Reading a nanobody interface, edit by edit

The target is a bacterial DUF309 domain-containing protein, possibly a single domain of it. The site is a mostly helical surface with a short aromatic loop.

Target sequence: MHDEARMEDLFLRGLEAYHSGEYFDAHEHWEDLWSDYHFEDRRFIQGLIQMSVSFFHLQNKNLNGAKGLLRKCLEKFDDYSGVQRNIDVDSLKECLITIQKEYVKIDNSSNFNWDLIPELI

Starting nanobody sequence: EVQLVESGGGLVQPGGSLTLSCAASGSTLRHYTAAWYRQAPGKKRELVAGISSTGRTDYADSVKGRFTISRDNAKNSVYLQMNSLRAEDTAVYYCAVNRSPLDDYDHWGQGTLVTVSS

This is the structural model for those sequences.
Amino acid sequence: MHDEARMEDLFLRGLEAYHSGEYFDAHEHWEDLWSDYHFEDRRFIQGLIQMSVSFFHLQNKNLNGAKGLLRKCLEKFDDYSGVQRNIDVDSLKECLITIQKEYVKIDNSSNFNWDLIPELI
Amino acid sequence: EVQLVESGGGLVQPGGSLTLSCAASGSTLRHYTAAWYRQAPGKKRELVAGISSTGRTDYADSVKGRFTISRDNAKNSVYLQMNSLRAEDTAVYYCAVNRSPLDDYDHWGQGTLVTVSS
């Protein structure tokens, strides 16, 4: 598989897993991309990994872990604006800030409103 | 904990060569990915070359065929061989390493200046 084709495949498989709610799988595909290659928007991919791990922690009743990773991904996305990899990053950041406020408001991951999770297309 | 020191920069004529070195201390680089970036005056920092912990390499289009990144885990070092240098390669070159995408930050050296001028 050519490097560009494999990089694209890893990114798209991560998106597919993310949209299926399989956040552990999403982070694995994106981590392979991040670890195996160097490219211009590697920091954006790091943000996607951290976001998916935040939601994975949430699924596993680890609200504190979810909070930590959400803060980190927002720091990565701060370097971007507009459209990145066909994702509206400005809208994504607004959604994630709303989720961050929800994390602070709830005492238990069971009370999280999963409708807040943004689509990435 | 890991500290990086770049060296090997200097003044060189167009068409010349330089080897940049990045020596790490405080931790072994064995499990880190590493990369060289550069920043010319008035421009954004850009990726030049990267090398994974297993030795897989990537290059910016502007340097392909002229630059070679390598690592020597026994010497805890990363290198950038720069051949066929051009005026547009003039920049401060930075070494950076990272281990996990879940870490707070990458580790950066202080940079080494490369000037390509006749």

All structures and outcomes here are computed predictions, untested by experiment. Numbering runs sequentially along each chain and follows no antibody scheme. Edited residues always belong to the binder, whose variable loops are CDR1, CDR2 and CDR3. Each round is compared with the reference, the best design so far, and edits carry forward only where stated.

Problem 1. Tyr105 in CDR3 has no steady partner on the target. Does aspartate in place of Tyr105 weaken the interaction?

Solution. No, the predicted interaction tightens, and this variant becomes the reference. Asp105 forms a salt bridge with target Arg43, which probably outweighs the loss of binder Asn98's hydrogen bond to target Arg42.

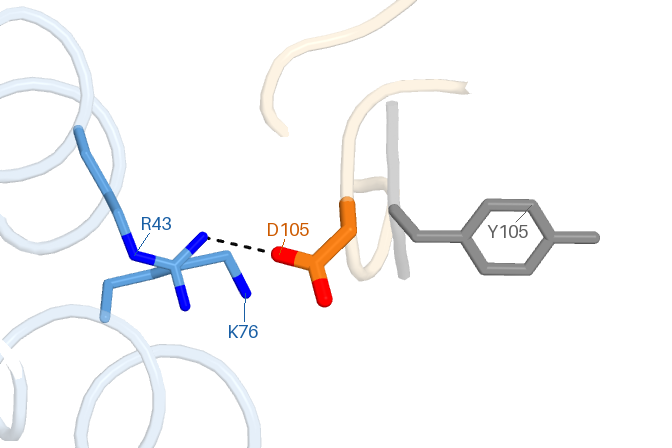
Aspartate (orange) in place of Tyr105 (gray), with target Arg43 and Lys76 (blue). Each close-up shows one of several predicted models, with close polar atoms joined by dashes; the text counts only contacts that most of the models share.

Problem 2. Ala34 in CDR1 grazes target His38. Arg56 in CDR2 pairs with target Asp3 and rests against target Tyr37. Leu102 in CDR3 contacts target Val53 and, through its backbone, target Lys72. How would tyrosine in place of Ala34, phenylalanine in place of Arg56 and lysine in place of Leu102 change engagement?

Solution. They greatly weaken predicted engagement. Tyr34 remains marginal, Phe56 lies against target Asp3, Tyr37 and His38, and Lys102 gains a salt bridge to target Glu31. Losing the arginine's charge pair may contribute, but the edits' effects cannot be separated.

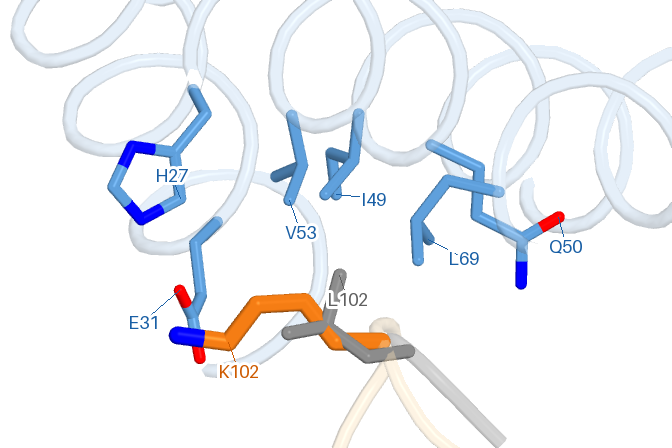
Lysine in place of Leu102, with target Glu31, Ile49 and Val53.

Problem 3. Ser100 in CDR3 only brushes target Trp34 and Gln46. Would glycine in place of Ser100 make the binder better?

Solution. Probably not; predicted binding looks about the same, and the reference stands. Glycine brushes the same residues, suggesting that the serine hydroxyl contributes little.

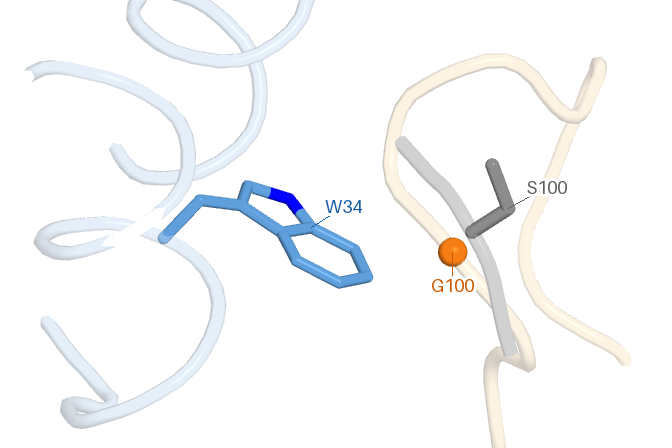
Glycine in place of Ser100, with target Trp34.

Problem 4. The backbone of Asp103 in CDR3 hydrogen-bonds to target Gln46 and Gln50. Does asparagine in place of Asp103 weaken the interaction?

Solution. Yes, it weakens the modelled interaction. Asn103 loses both bonds and merely skims target Lys72, while binder Asp104 loses its backbone bond to target Lys76. This side chain may influence how the loop presents its backbone.

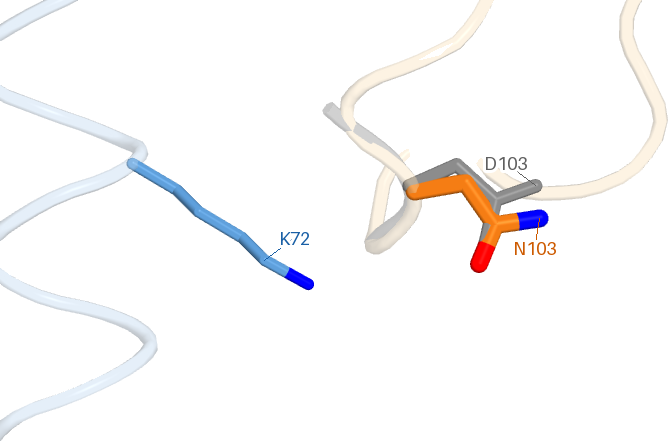
Asparagine in place of Asp103, with target Lys72.

Problem 5. Ala34 and CDR2's Ile51 graze target His38. Pro101 in CDR3 nestles among target Glu31, Trp34 and Ile49, its backbone bonded to target Gln46 and Gln50. How would tyrosine in place of Ala34, serine in place of Ile51 and histidine in place of Pro101 change engagement?

Solution. Predicted engagement falls sharply. No reliable binding arrangement emerges, so there are no new contacts to read. Losing the snug proline is a plausible cause, though this round does not isolate it.

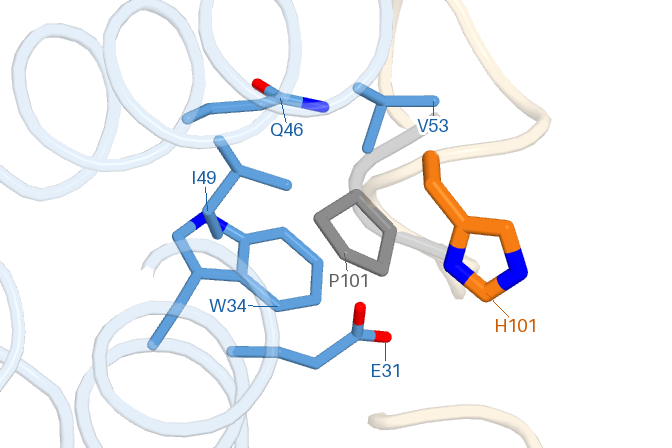
Histidine in place of Pro101, with target Glu31, Trp34 and Ile49.

Problem 6. Asp58 in CDR2 rests against target Tyr37 and His38, bonds to the latter's backbone, and sits near the like charge of target Asp3. Would threonine in place of Asp58 make the binder better?

Solution. Probably not; the prediction is worse. Thr58 hardly reaches target His38, and binder Leu47 in the framework loses target Phe39. In this setting, the lost grip apparently costs more than removing the repulsion saves.

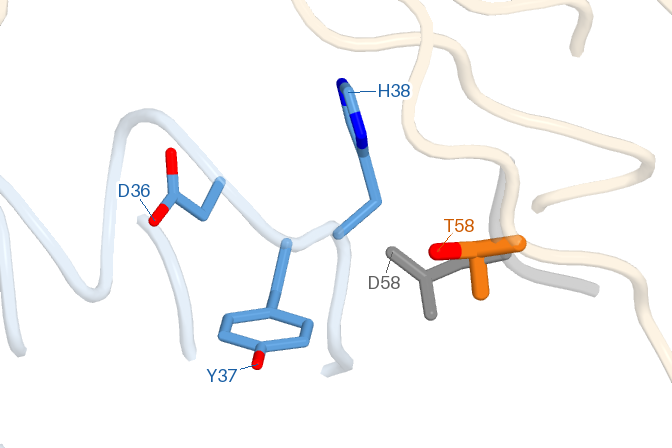
Threonine in place of Asp58, with target Asp36, Tyr37 and His38.

Problem 7. Ser52 in CDR2 lightly touches target Ser35, Asp36 and His38. Does tyrosine in place of Ser52 weaken the interaction?

Solution. Yes, the predicted interaction is far weaker. The binder can no longer be placed with confidence. An aromatic ring may be too large for the space that serine occupies.

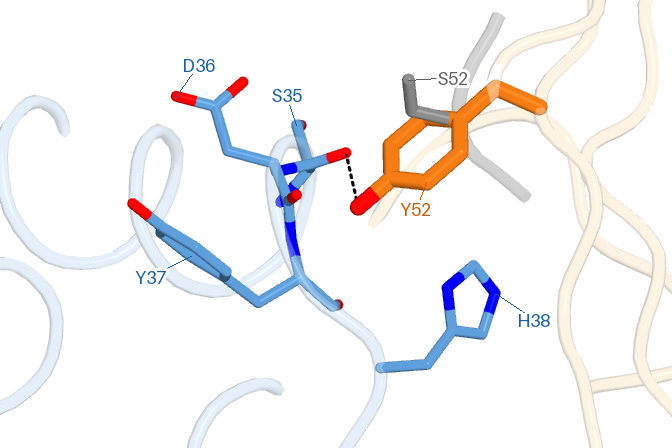
Tyrosine in place of Ser52, with target Ser35 through His38.

Problem 8. Asp58 holds target Tyr37 and His38, Ser100 brushes target Trp34 and Gln46, and Asp103's backbone bonds to target Gln46 and Gln50. How would threonine in place of Asp58, glycine in place of Ser100 and threonine in place of Asp103 change engagement?

Solution. They strengthen predicted engagement, and all three enter the reference. Thr58 now keeps its contact and backbone bond with target His38, without the repulsion. Gly100 and Thr103 touch little, but binder Ala35 gains target His38, and binder Leu102's backbone bond moves from target Lys72 to Gln50. Since Thr58 alone is worse and Gly100 alone is neutral, the gain seems to need Thr103 or the combination.

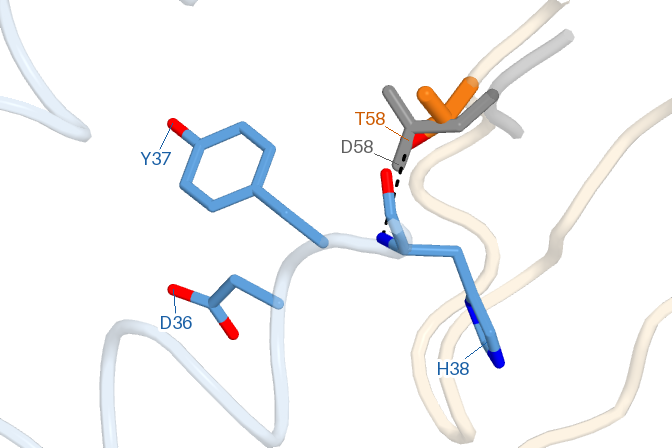
Threonine in place of Asp58, beside target Asp36, Tyr37 and His38.

Problem 9. Thr58 holds target His38, Asn98 in CDR3 leans on target Trp34, and Thr103 skims target Lys72. Would arginine in place of Thr58, glutamine in place of Asn98 and aspartate in place of Thr103 make the binder better?

Solution. Probably not; the prediction is far worse. Yet Arg58 forms a salt bridge with target Glu4, Gln98 bonds to target Arg42, and Asp103's backbone bonds to target Gln46. Binder Leu102 and Asp104 lose backbone bonds to target Gln50 and Gln46, but the contacts do not explain so large a drop.

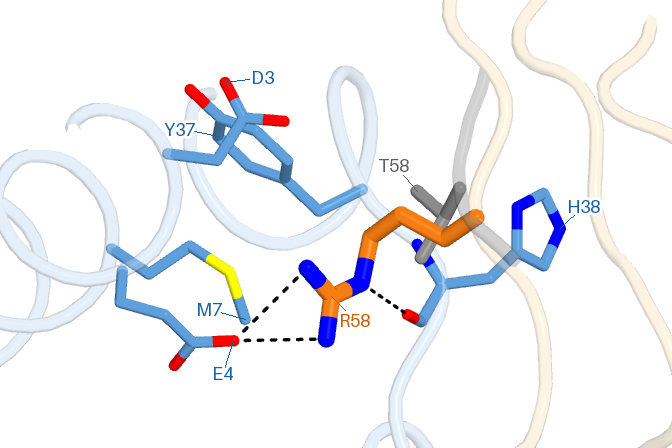
Arginine in place of Thr58, with target Glu4, Met7, Tyr37 and His38.

Problem 10. Pro101 sits against target Glu31, Trp34, Gln46 and Ile49, with backbone bonds to target Gln46 and Gln50. Does aspartate in place of Pro101 weaken the interaction?

Solution. Yes, the computed interaction weakens severely, leaving no dependable pose. Proline probably supplies both a rigid turn and a nonpolar surface, whereas aspartate would bring a negative charge beside target Glu31.

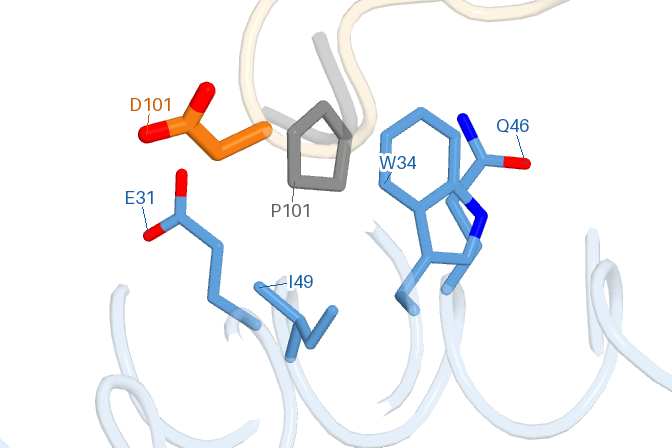
Aspartate in place of Pro101, with target Glu31, Trp34, Gln46 and Ile49.

Problem 11. Leu102 contacts target Val53, and its backbone bonds to target Gln50. How would tyrosine in place of Leu102 change engagement?

Solution. It weakens predicted engagement. Tyr102 reaches target Ile49, Val53 and Leu69 and bonds to target Glu31 and Lys72, but the loop loses backbone bonds to target Gln46 and Gln50. The larger ring may gain its contacts at the expense of the loop's fit.

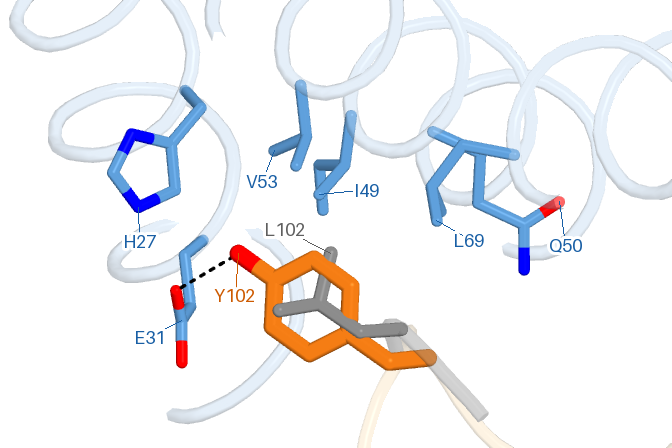
Tyrosine in place of Leu102, with target Glu31, Ile49, Val53 and Leu69.

Problem 12. Asn98 leans on target Trp34. Would valine in place of Asn98 make the binder better?

Solution. Probably not; predicted binding looks much worse. Val98 still meets the tryptophan, but CDR3's backbone bonds rearrange and binder Ala35 loses target His38. A short polar amide may support a loop shape that branched, nonpolar valine cannot.

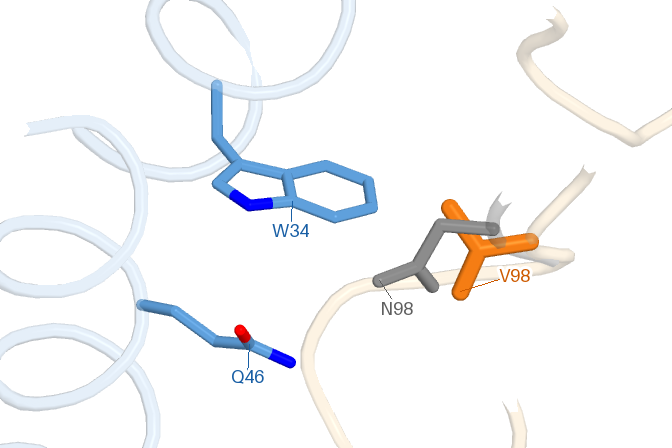
Valine in place of Asn98, with target Trp34 and Gln46.

Problem 13. Asp106 in CDR3 makes no lasting target contact. Does glutamate in place of Asp106 weaken the interaction?

Solution. No, the predicted interaction tightens, and the edit joins the reference. Glu106 also lacks a steady partner, so the effect is probably indirect. Binder Asp104 gains a salt bridge to target Lys76, though it nears target Glu75, and binder Leu47 regains target Phe39. The bridge to target Arg43 and some backbone bonds disappear, so the contacts give no simple explanation.

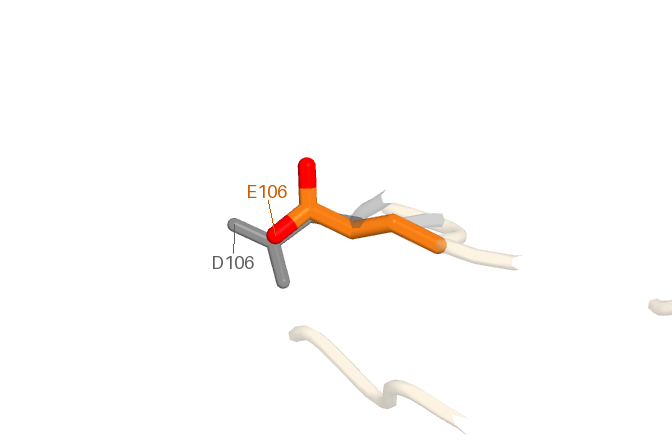
Glutamate in place of Asp106, with no target residue near enough to draw.

Problem 14. Gly50 in CDR2 just reaches target His38. How would isoleucine in place of Gly50 change engagement?

Solution. It greatly weakens modelled engagement. Ile50 presses on target Asp36 and the binder shifts. Binder Glu106 pairs with target Arg42, but binder Thr33 loses that arginine, and binder Ala35 and Leu47 lose target His38. The added bulk probably displaces the target's loop from its seat.

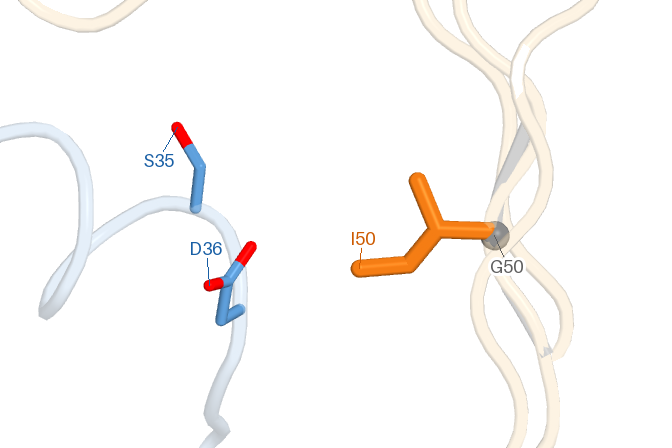
Isoleucine in place of Gly50, with target Ser35 and Asp36 and the old binder overlaid on the new pose.

Problem 15. Thr33 in CDR1 hydrogen-bonds to target Arg42. Would serine in place of Thr33 make the binder better?

Solution. Probably not; it is predicted to be worse. Ser33 keeps the bond, but binder Thr58 loses its bond to the backbone of target His38. Threonine's methyl group may help steady this region.

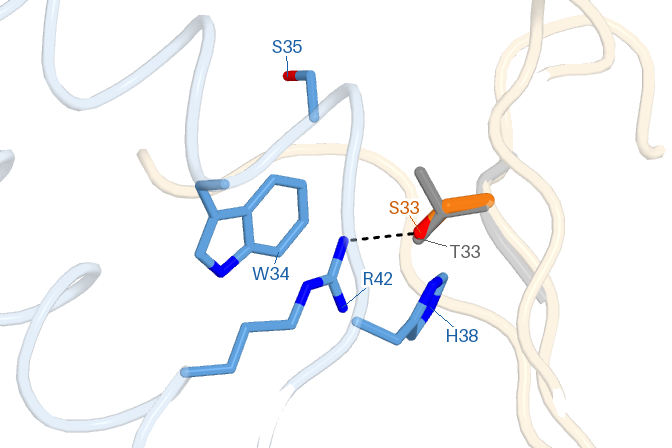
Serine in place of Thr33, with target Trp34, Ser35, His38 and Arg42.

Problem 16. Thr58 touches target His38 and bonds to its backbone. Does leucine in place of Thr58 weaken the interaction?

Solution. Yes, the predicted loss is large. Leu58 makes no steady contact, binder Ala35 and Leu47 release target His38, and the contact with target Phe39 goes too. Leucine's side chain cannot hydrogen-bond, which probably loosens the whole patch.

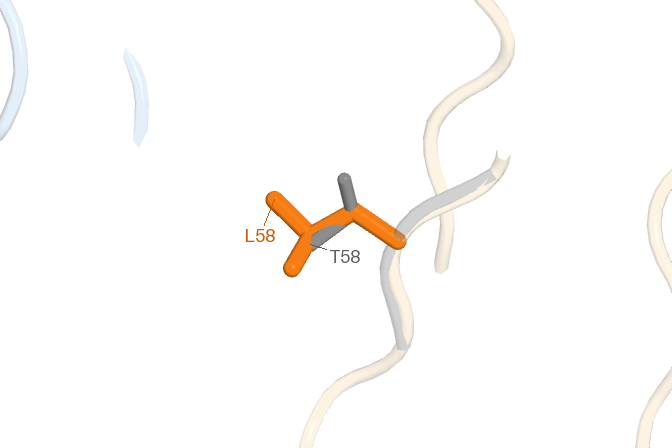
Leucine in place of Thr58, with the old binder overlaid on the new pose and no target residue near enough to draw.

Problem 17. Leu29 in CDR1 has no steady target contact. Arg56 pairs with target Asp3 and lies along target Asp36 and Tyr37, near target Arg6. How would isoleucine in place of Leu29, tyrosine in place of Arg56 and glutamine in place of Asn98 change engagement?

Solution. Predicted engagement is far weaker. Ile29 remains uninvolved, Tyr56 keeps the packing without the salt bridge, and Gln98 bonds to target Arg42. Removing Arg56 and introducing Gln98 each featured in an earlier setback, so either could matter, but neither is tested alone.

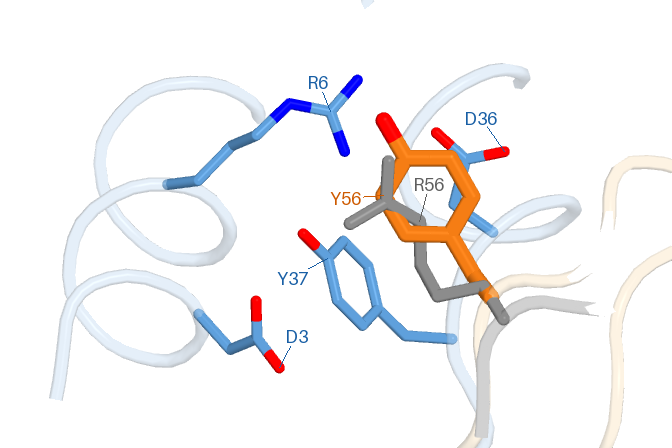
Tyrosine in place of Arg56, with target Asp3, Arg6, Asp36 and Tyr37.

Problem 18. Ala35 in CDR1 contacts target His38, Ser52 contacts target Asp36, and Asp104 in CDR3 pairs with target Lys76 near target Glu75. Would tyrosine in place of Ala35, asparagine in place of Ser52 and glutamine in place of Asp104 make the binder better?

Solution. Probably not; the prediction is much worse and offers no trustworthy pose. Crowding at two small residues and removal of a charge pair are both plausible causes.

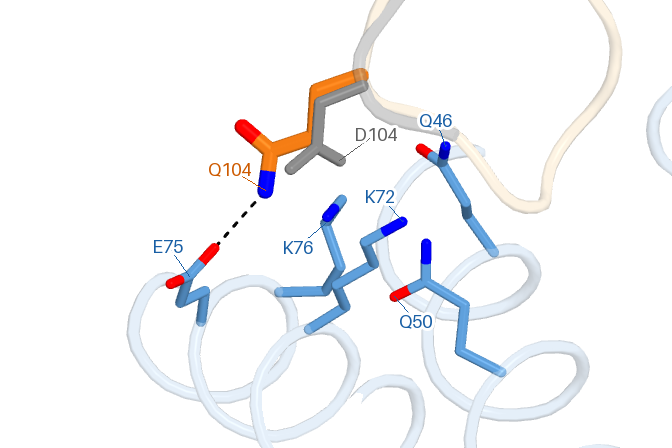
Glutamine in place of Asp104, with target Lys72, Glu75 and Lys76.

The best design is the reference from round 13. It has a confidently modelled interface and is predicted to be far better than the start. It carries threonine in place of Asp58, glycine in place of Ser100, threonine in place of Asp103, aspartate in place of Tyr105 and glutamate in place of Asp106.

Final sequence: EVQLVESGGGLVQPGGSLTLSCAASGSTLRHYTAAWYRQAPGKKRELVAGISSTGRTTYADSVKGRFTISRDNAKNSVYLQMNSLRAEDTAVYYCAVNRGPLTDDEHWGQGTLVTVSS

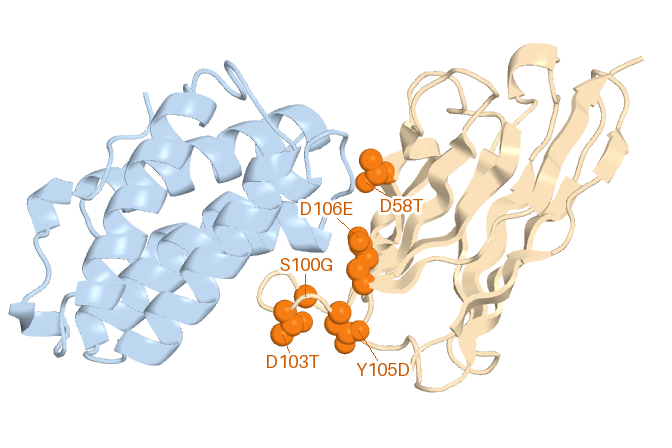
The final complex, with the target pale blue, the binder pale orange and side chains that differ from the start as orange spheres.

Against the target's helices, the predictions favor a CDR3 with rigid Pro101 among target Glu31, Trp34 and Ile49, aliphatic Leu102 on target Val53, and short, polar Asn98 on target Trp34. They also favor an acidic stretch at binder positions 104 to 106, although only Asp104 ends with a salt bridge, to target Lys76.

Around the target's aromatic loop, they favor small side chains at binder positions 50 and 52, and possibly 35, with binder Leu47 against target His38 and Phe39. Threonine suits position 33, bonding to target Arg42, and position 58, bonding to the backbone of target His38, though Thr58 is favored only alongside its CDR3 companions. Binder Arg56 appears worth keeping opposite target Asp3.

The predictions argue against added bulk beside that loop, a negative charge at position 101, and nonpolar replacements at 58 or 98. They also caution against chasing extra contacts, since several variants gain new bonds and still fare worse.